# Designing a nanobody against a HigA family antitoxin

The target is a HigA family addiction module antitoxin from Alphaproteobacteria.

Target sequence, possibly a single domain: MADGTLRDQSIEPSHPGELLGEIVIPGTGLPKTHIAQRLHLSRQTLHDIITRKQPVTPTVAAKLGKLFGNGAGFWIRMQATYDTWHAEHDVDVSQIETLDMA

Starting nanobody, numbered sequentially rather than by an antibody scheme: QVQLVESGGGLVQAGGSLRLSCAASGSIFTLNSMGWYRQAPGKQREVVATSILSIITYYADSVKGRFTISRDNDKNTVDLQMNNLKPEDTADYYCRATRLGSSGEIVVYWGQGTQVTVSS

The predicted pose of the binder on its target:
């Protein structure tokens, strides 16, 4: 049974803001305003990330990775997985043909 | 119905060590975080250390390098190893855990606390 084959039909992956807002920040017991302050982000920016209105950019990922100790790569990869799924699902590429190098 | 039971508190001389333990009983849910908070007399309760999803460990600046949190997700326990204790570490220490409720709300559990006294 091949795991990679099952992944080709995967469901929508989680946005990193959902993990941050539902699990990570509540796990600290600190207010969202305090977390935004520690990250040097506006309250609106943090809110938009948590509500999936804005991506975790590489700059924000570095801040999250430092604050929470799990590295920028964790956050960047989670966002990239989310963005890849949406690029492949939501963007109409039917008018673009794969290049034939013969 | 989750109950958190702390143990390991007591009296210790400055420079000494203590290990606190917290066990969650009655949990039929995954606990997303488990950690330690403390409250000194006349002060607000503050976070000491917390372990979130086994991938994030947060420490207050005042305890970094001296305290170590460890968590066993199979047993739903969290321990706090406290080394090089100082009189300012004197407080009631509380275990805290969180989970997501069925409607997406955050459910918070607190233990009853264990007293740590550090004498000079």
């Amino acid at each position: 049974m091949a795991d990679g084959t099952l992944r080709d039909q995967s469901i929508e992956p989680s946005h990193p803001g959902e993990l941050l807002g539902e699990i990570v920040i509540p796990g600290t017991g600190l207010p969202k305003t305090h977390i935004a302050q520690r990250l040097h982000l506006s309250r609106q920016t943090l809110h938009d990330i948590i509500t999936r209105k804005q991506p975790v950019t590489p700059t924000v990922a570095a801040k999250l990775g430092k604050l929470f100790g799990n590295g920028a790569g964790f956050w960047i990869r989670m966002q990239a997985t989310y963005d890849t799924w949406h690029a492949e699902h939501d963007v109409d590429v039917s008018q673009i043909e794969t290049l034939d190098m013969a | 119905q989750v109950q958190l039971v702390e143990s390991g508190g007591g009296l210790v001389q400055a420079g000494g060590s203590l290990r606190l333990s917290c066990a969650a009983s009655g949990s039929i849910f995954t606990l997303n975080s488990m950690g330690w908070y403390r409250q000194a007399p006349g002060k607000q309760r503050e976070v000491v250390a917390t372990s979130i999803l086994s991938i994030i460990t947060y420490y207050a600046d005042s305890v970094k390098g001296r305290f170590t949190i460890s968590r066993d997700n199979d047993k739903n326990t969290v321990d706090l190893q406290m080394n090089n204790l100082k009189p300012e570490d004197t407080a009631d220490y509380y275990c805290r855990a969180t989970r997501l409720g069925s409607s997406g709300e955050i459910v918070v559990y607190w233990g009853q606390g264990t007293q740590v006294t550090v004498s000079s």

All structures and binding changes here are computed predictions, not measurements.

## CDR1 and CDR3 along the target's E22–G27 stretch

Is pairing S33→E in the binder's CDR1 with R96→Y in CDR3 beneficial, detrimental or neutral? Detrimental, by prediction. In the starting design, binder S33 grazes target G27, and binder R96 hydrogen-bonds to the backbone of target P26. The new design has no reliable pose to inspect. Glutamate may crowd the site, or tyrosine may fail to replace arginine's hydrogen bond, but the two effects cannot be separated. The starting design remains the current lead.

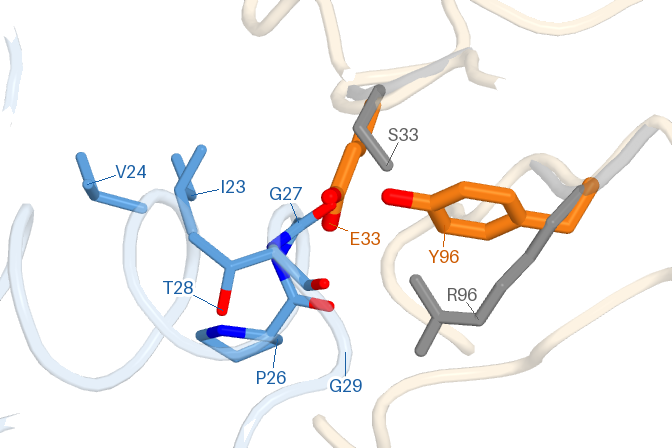
R96→Y and S33→E laid onto the earlier pose near target I23, V24 and P26–G29, with old side chains gray, new ones orange and target residues blue. Throughout, dashed lines are the polar contacts of just the one model drawn; the discussion ignores those that don't recur across predictions.

With T98→G in CDR3, would the binder hold the target more firmly? No, it is predicted to hold about as firmly as before. Binder T98 only brushes target P26 and G27, while the glycine, in a different pose, brushes target I23. The threonine side chain seems to contribute little, though the changed pose blurs the comparison. The substitution is not kept.

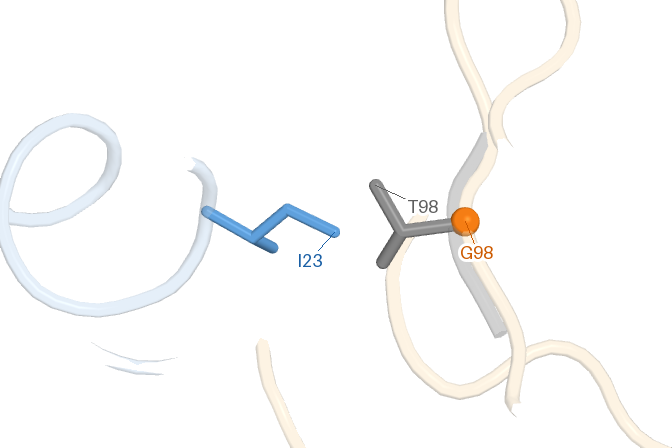
T98→G near target I23, with the old binder laid onto the new pose.

Does a design with S33→N and, in CDR3, L100→N outperform the current lead at binding? No, it is predicted to underperform, and both substitutions are dropped. The original contacts are faint, with binder S33 at target G27 and binder L100 at target E22. Without a trustworthy pose for the new design, the contacts do not explain the loss.

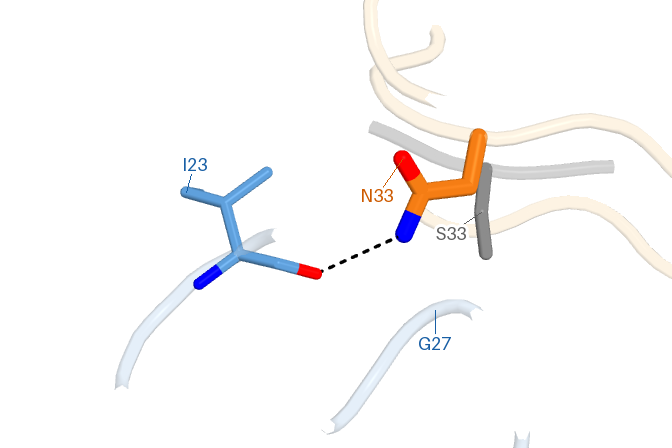
S33→N with target I23 and G27.

Would S33→Q with L100→Y make the binder bind any differently from the current lead? Yes, more weakly in the model, so the lead stands. The same light contacts with target G27 and E22 are at stake, and the new complex cannot be placed with confidence. Both side chains grow, so crowding is plausible at either position.

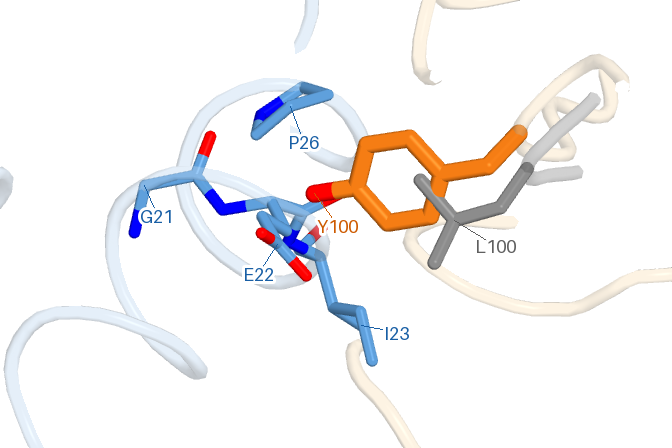
L100→Y laid onto the earlier pose, with target G21, E22, I23 and P26.

## The loops facing target I23, P26 and G27

Does L53→Y in CDR2 give a stronger binder, a weaker binder or no change? A weaker binder is predicted. Binder L53 rests against target I23, a natural pairing of two aliphatic side chains. The tyrosine design finds no dependable pose, perhaps because a large ring with a polar tip fits that spot poorly. Leucine stays.

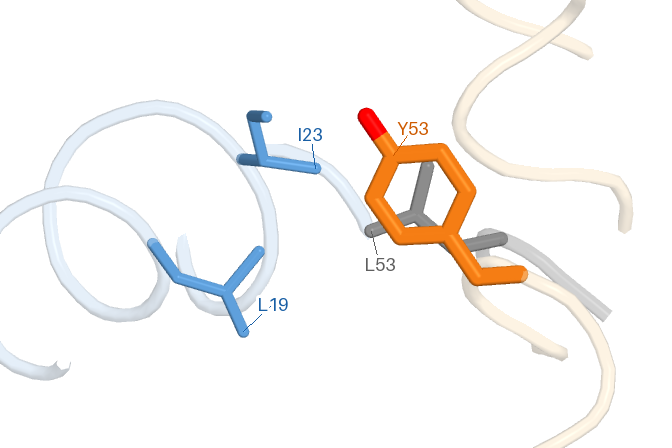
L53→Y with target L19 and I23.

Taken alone, is S33→N beneficial, detrimental or neutral? Its computed effect is detrimental, and it is discarded. Binder S33 lies just within reach of target G27, and with asparagine the pose becomes uncertain. Glycine has no side chain and lets a partner approach closely, so there may be little room here. This substitution could account for the earlier loss when it was paired with L100→N.

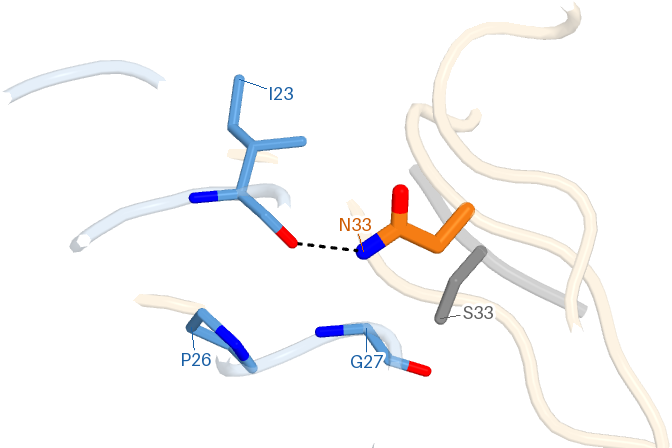
S33→N with target I23, P26 and G27.

Would I106→Y in CDR3 give the binder a firmer hold? No, the predicted hold is less firm, so isoleucine remains. Binder I106 lies against the nonpolar ring of target P26. Aromatic rings often stack well on proline, but no convincing pose emerges for this design. The surrounding space may suit a more compact side chain.

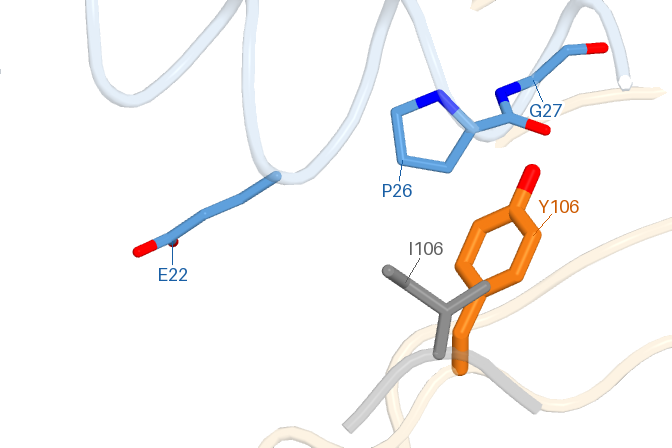
I106→Y with target E22, P26 and G27.

## CDR3 and CDR2, from target E22 to R38

Does the design carrying L100→K and G101→L in CDR3 outperform the current lead? Yes, it outperforms in predicted binding and becomes the lead. Where leucine hardly reached target E22, binder K100 lies along it and forms a salt bridge. Binder position 101 has no steady target contact before or after. Elsewhere, binder I56 gains contact with target W75, and binder R96 adds a hydrogen bond to the backbone of target G27. A positive charge facing an acidic residue is the likeliest explanation, although L101 could help by shaping the loop.

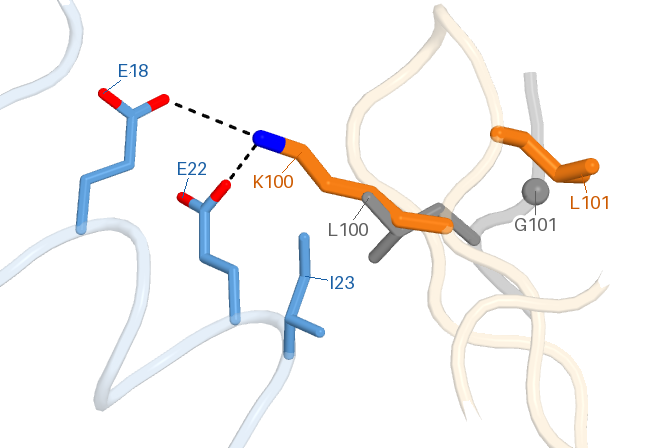
L100→K and G101→L with target E18, E22 and I23.

Would Y58→V in CDR2 change how well the binder binds? Yes, it is expected to bind more strongly, and valine is carried forward. Binder Y58 leans on target L30 and hydrogen-bonds to target R38, whereas valine merely skims target T28. Binder I56 also loses its contact with target W75. These lost contacts do not explain the gain, though tyrosine may have carried a cost that outweighed its hydrogen bond.

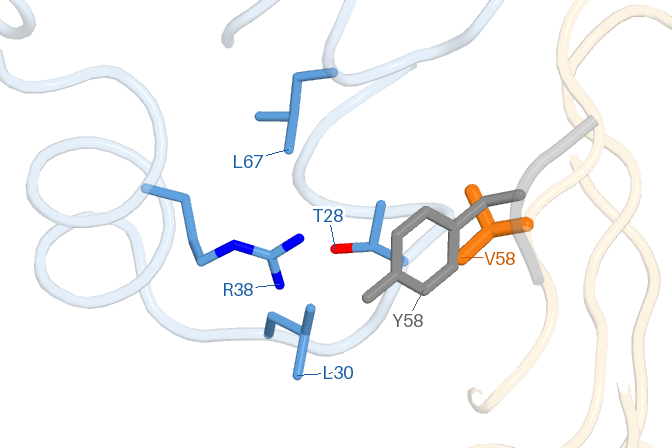
Y58→V with target T28, L30, R38 and L67.

Where does I52→L in CDR2, together with I106→V, belong: stronger binder, weaker binder or no change? It is a far weaker binder by prediction and is set aside. In the current lead, binder I52 nestles against target I23, V24 and G27, while binder I106 meets target E22 and P26. The new design has no clear pose. Leucine moves a branch point and valine removes a carbon, and either could spoil a close fit despite preserving nonpolar character.

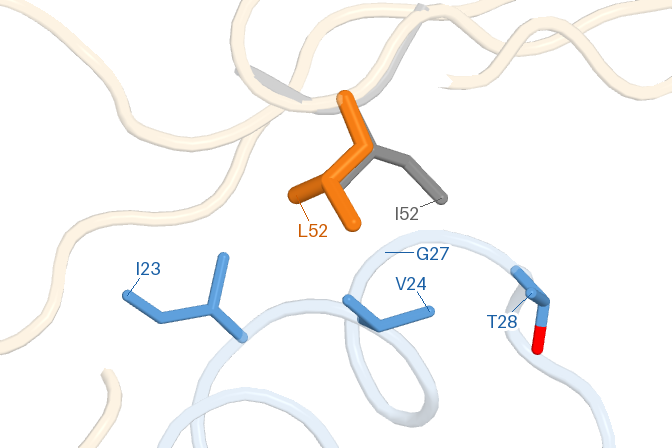
I52→L laid onto the earlier pose, with target I23, V24, G27 and T28.

Is restoring the original residues through K100→L and L101→G beneficial, detrimental or neutral? Strongly detrimental in the model. In the current lead, binder K100 forms salt bridges with both target E18 and E22. Leucine forms neither and settles against target I23, while binder position 101 still makes no lasting contact. This supports the value of charge pairing, though the two substitutions again move together. The lead keeps K100 and L101.

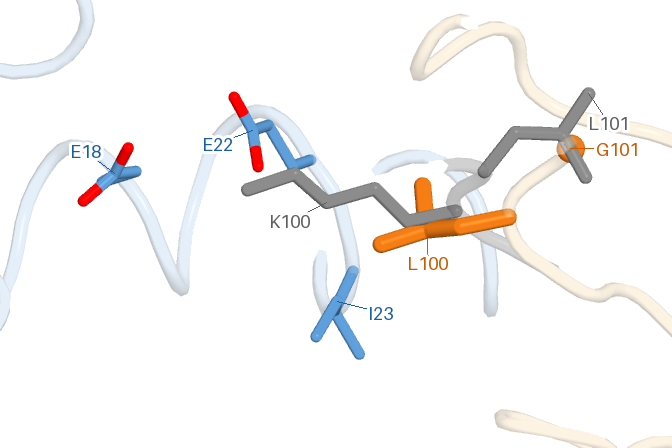
K100→L and L101→G with target E18, E22 and I23.

## CDR1 and CDR2 around target G27 and I23

If the binder carried S33→D, would it grip the target more firmly? No, far less firmly, according to the prediction. Serine's glancing contact with target G27 gives way to an unresolved pose. Aspartate adds bulk and a charge that is costly to remove from water, and either could be the trouble. The lead is unchanged.

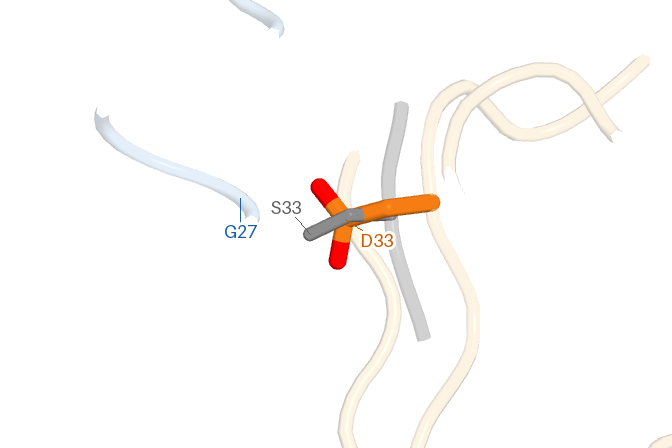
S33→D with target G27.

Does the S33→T design outperform the current lead? No, it is computed to underperform by a wide margin, and serine stays. Threonine keeps the hydroxyl and adds only a methyl group near target G27, yet the binder can no longer be placed reliably. Every replacement tried at binder position 33 is larger than serine, so limited space fits the results better than charge alone.

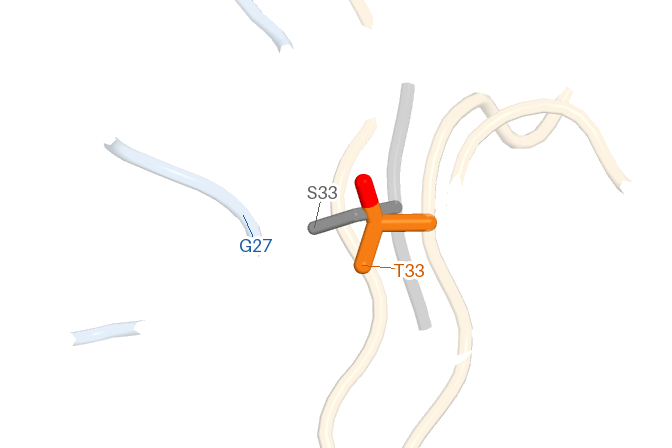
S33→T with target G27.

Would I52→T leave the binder binding any differently? Yes, far more weakly in the prediction, so it is rejected. Binder I52 covers a nonpolar patch formed by target I23, V24 and G27, and the threonine design yields no credible pose. Threonine branches at the same point as isoleucine but is shorter and polar, which suggests that the patch needs nonpolar bulk.

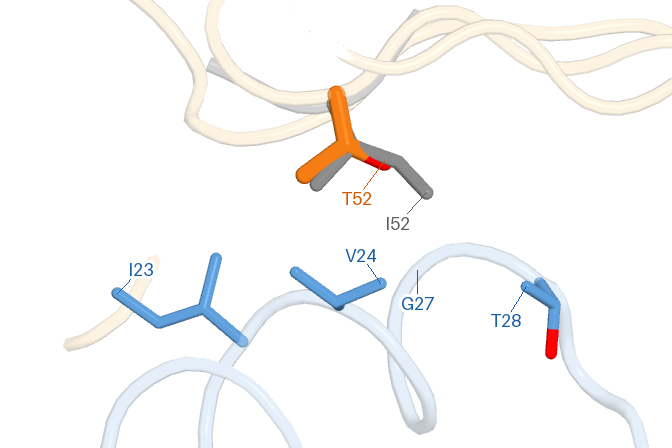
I52→T with target I23, V24, G27 and T28.

Does L53→I make a stronger binder, a weaker binder or no change? Essentially no change is predicted, and the lead retains leucine. Binder L53 contacts target I23, whereas isoleucine contacts target L19. One aliphatic contact appears to stand in for another, so this position seems to accept a reshaped side chain of the same size more readily than it accepts tyrosine.

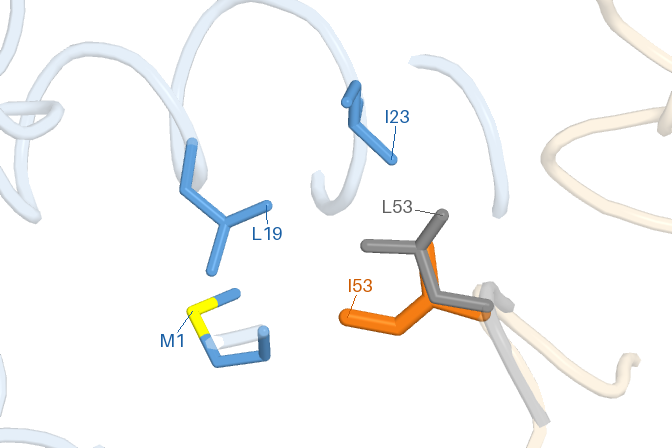
L53→I with target M1, L19 and I23.

## From target I23 to the surface around F68

Is combining N32→D in CDR1 with I56→M in CDR2 beneficial, detrimental or neutral? Beneficial for predicted binding, and this design becomes the current lead. Binder position 32 sits against target I23 either way. Binder M56 keeps isoleucine's contacts with target V24, F68 and N70 and also reaches target W75, while binder V58 now meets target F68. The longer, flexible methionine may fill this largely nonpolar site better, but its share cannot be separated from that of binder D32.

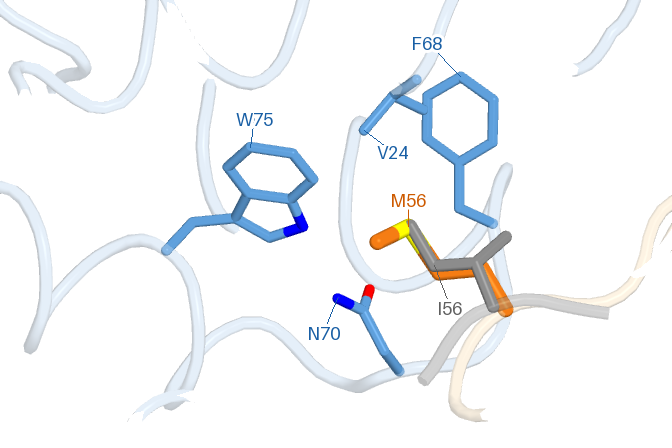
I56→M with target V24, F68, N70 and W75.

With V58→F, would the binder hold on more firmly? Yes, more firmly in the model, and the substitution is kept. Valine rests on target F68, whereas phenylalanine spreads across target T28, L30, R38, L67 and F68. Binder T50 gains packing against target T28, and the backbone of binder Y59 hydrogen-bonds to target R38, although binder I106 loses touch with target E22 and P26. Since valine improved on tyrosine, the earlier difficulty may have been the hydroxyl rather than the ring. That remains an inference, because the two rings are tested alongside different neighbors.

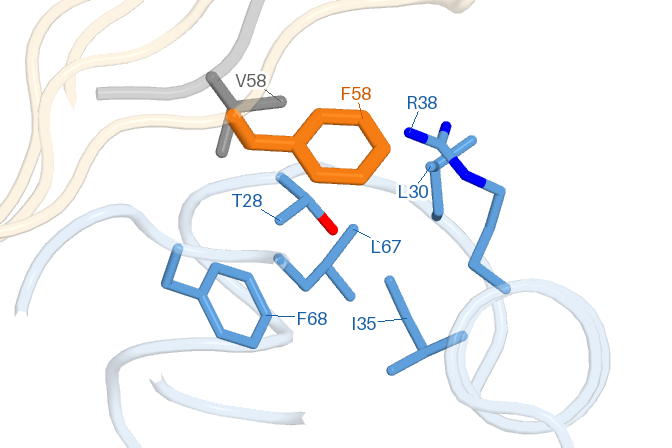
V58→F with target T28, L30, I35, R38, L67 and F68.

## The whole interface

The best design carries N32→D, I56→M, Y58→F, L100→K and G101→L. It has a confidently modelled interface and is predicted to bind far better than the starting nanobody.

Final sequence: QVQLVESGGGLVQAGGSLRLSCAASGSIFTLDSMGWYRQAPGKQREVVATSILSIMTFYADSVKGRFTISRDNDKNTVDLQMNNLKPEDTADYYCRATRKLSSGEIVVYWGQGTQVTVSS

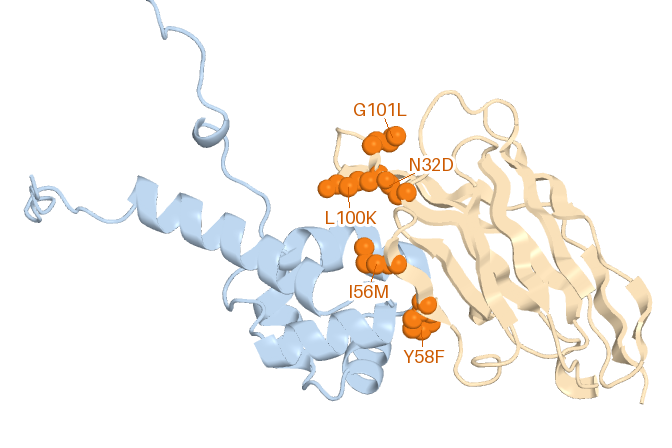
The final complex, with the target pale blue, the binder pale orange and side chains that differ from the start as orange spheres.

The predictions favor nonpolar CDR2 side chains at the core of the interface. Binder I52 covers target V24 and G27, and leucine or isoleucine serves at binder position 53. Binder M56, introduced with D32, reaches target F68 and W75, while binder F58 spans the patch around target L30, L67 and F68.

Around this core, they favor binder K100, introduced with L101, facing the acidic target E22. Binder Y37, T50 and R96 hydrogen-bond to the target backbone from P26 to G29, and binder D61 forms a salt bridge with target R38, though none of these is tested alone.

The predictions argue against anything larger than serine at binder position 33, a small polar residue at 52, and tyrosine at 53, 58 or 106. Beside target G27, they favor keeping the fit as it is, since even an extra methyl group carries a large predicted cost.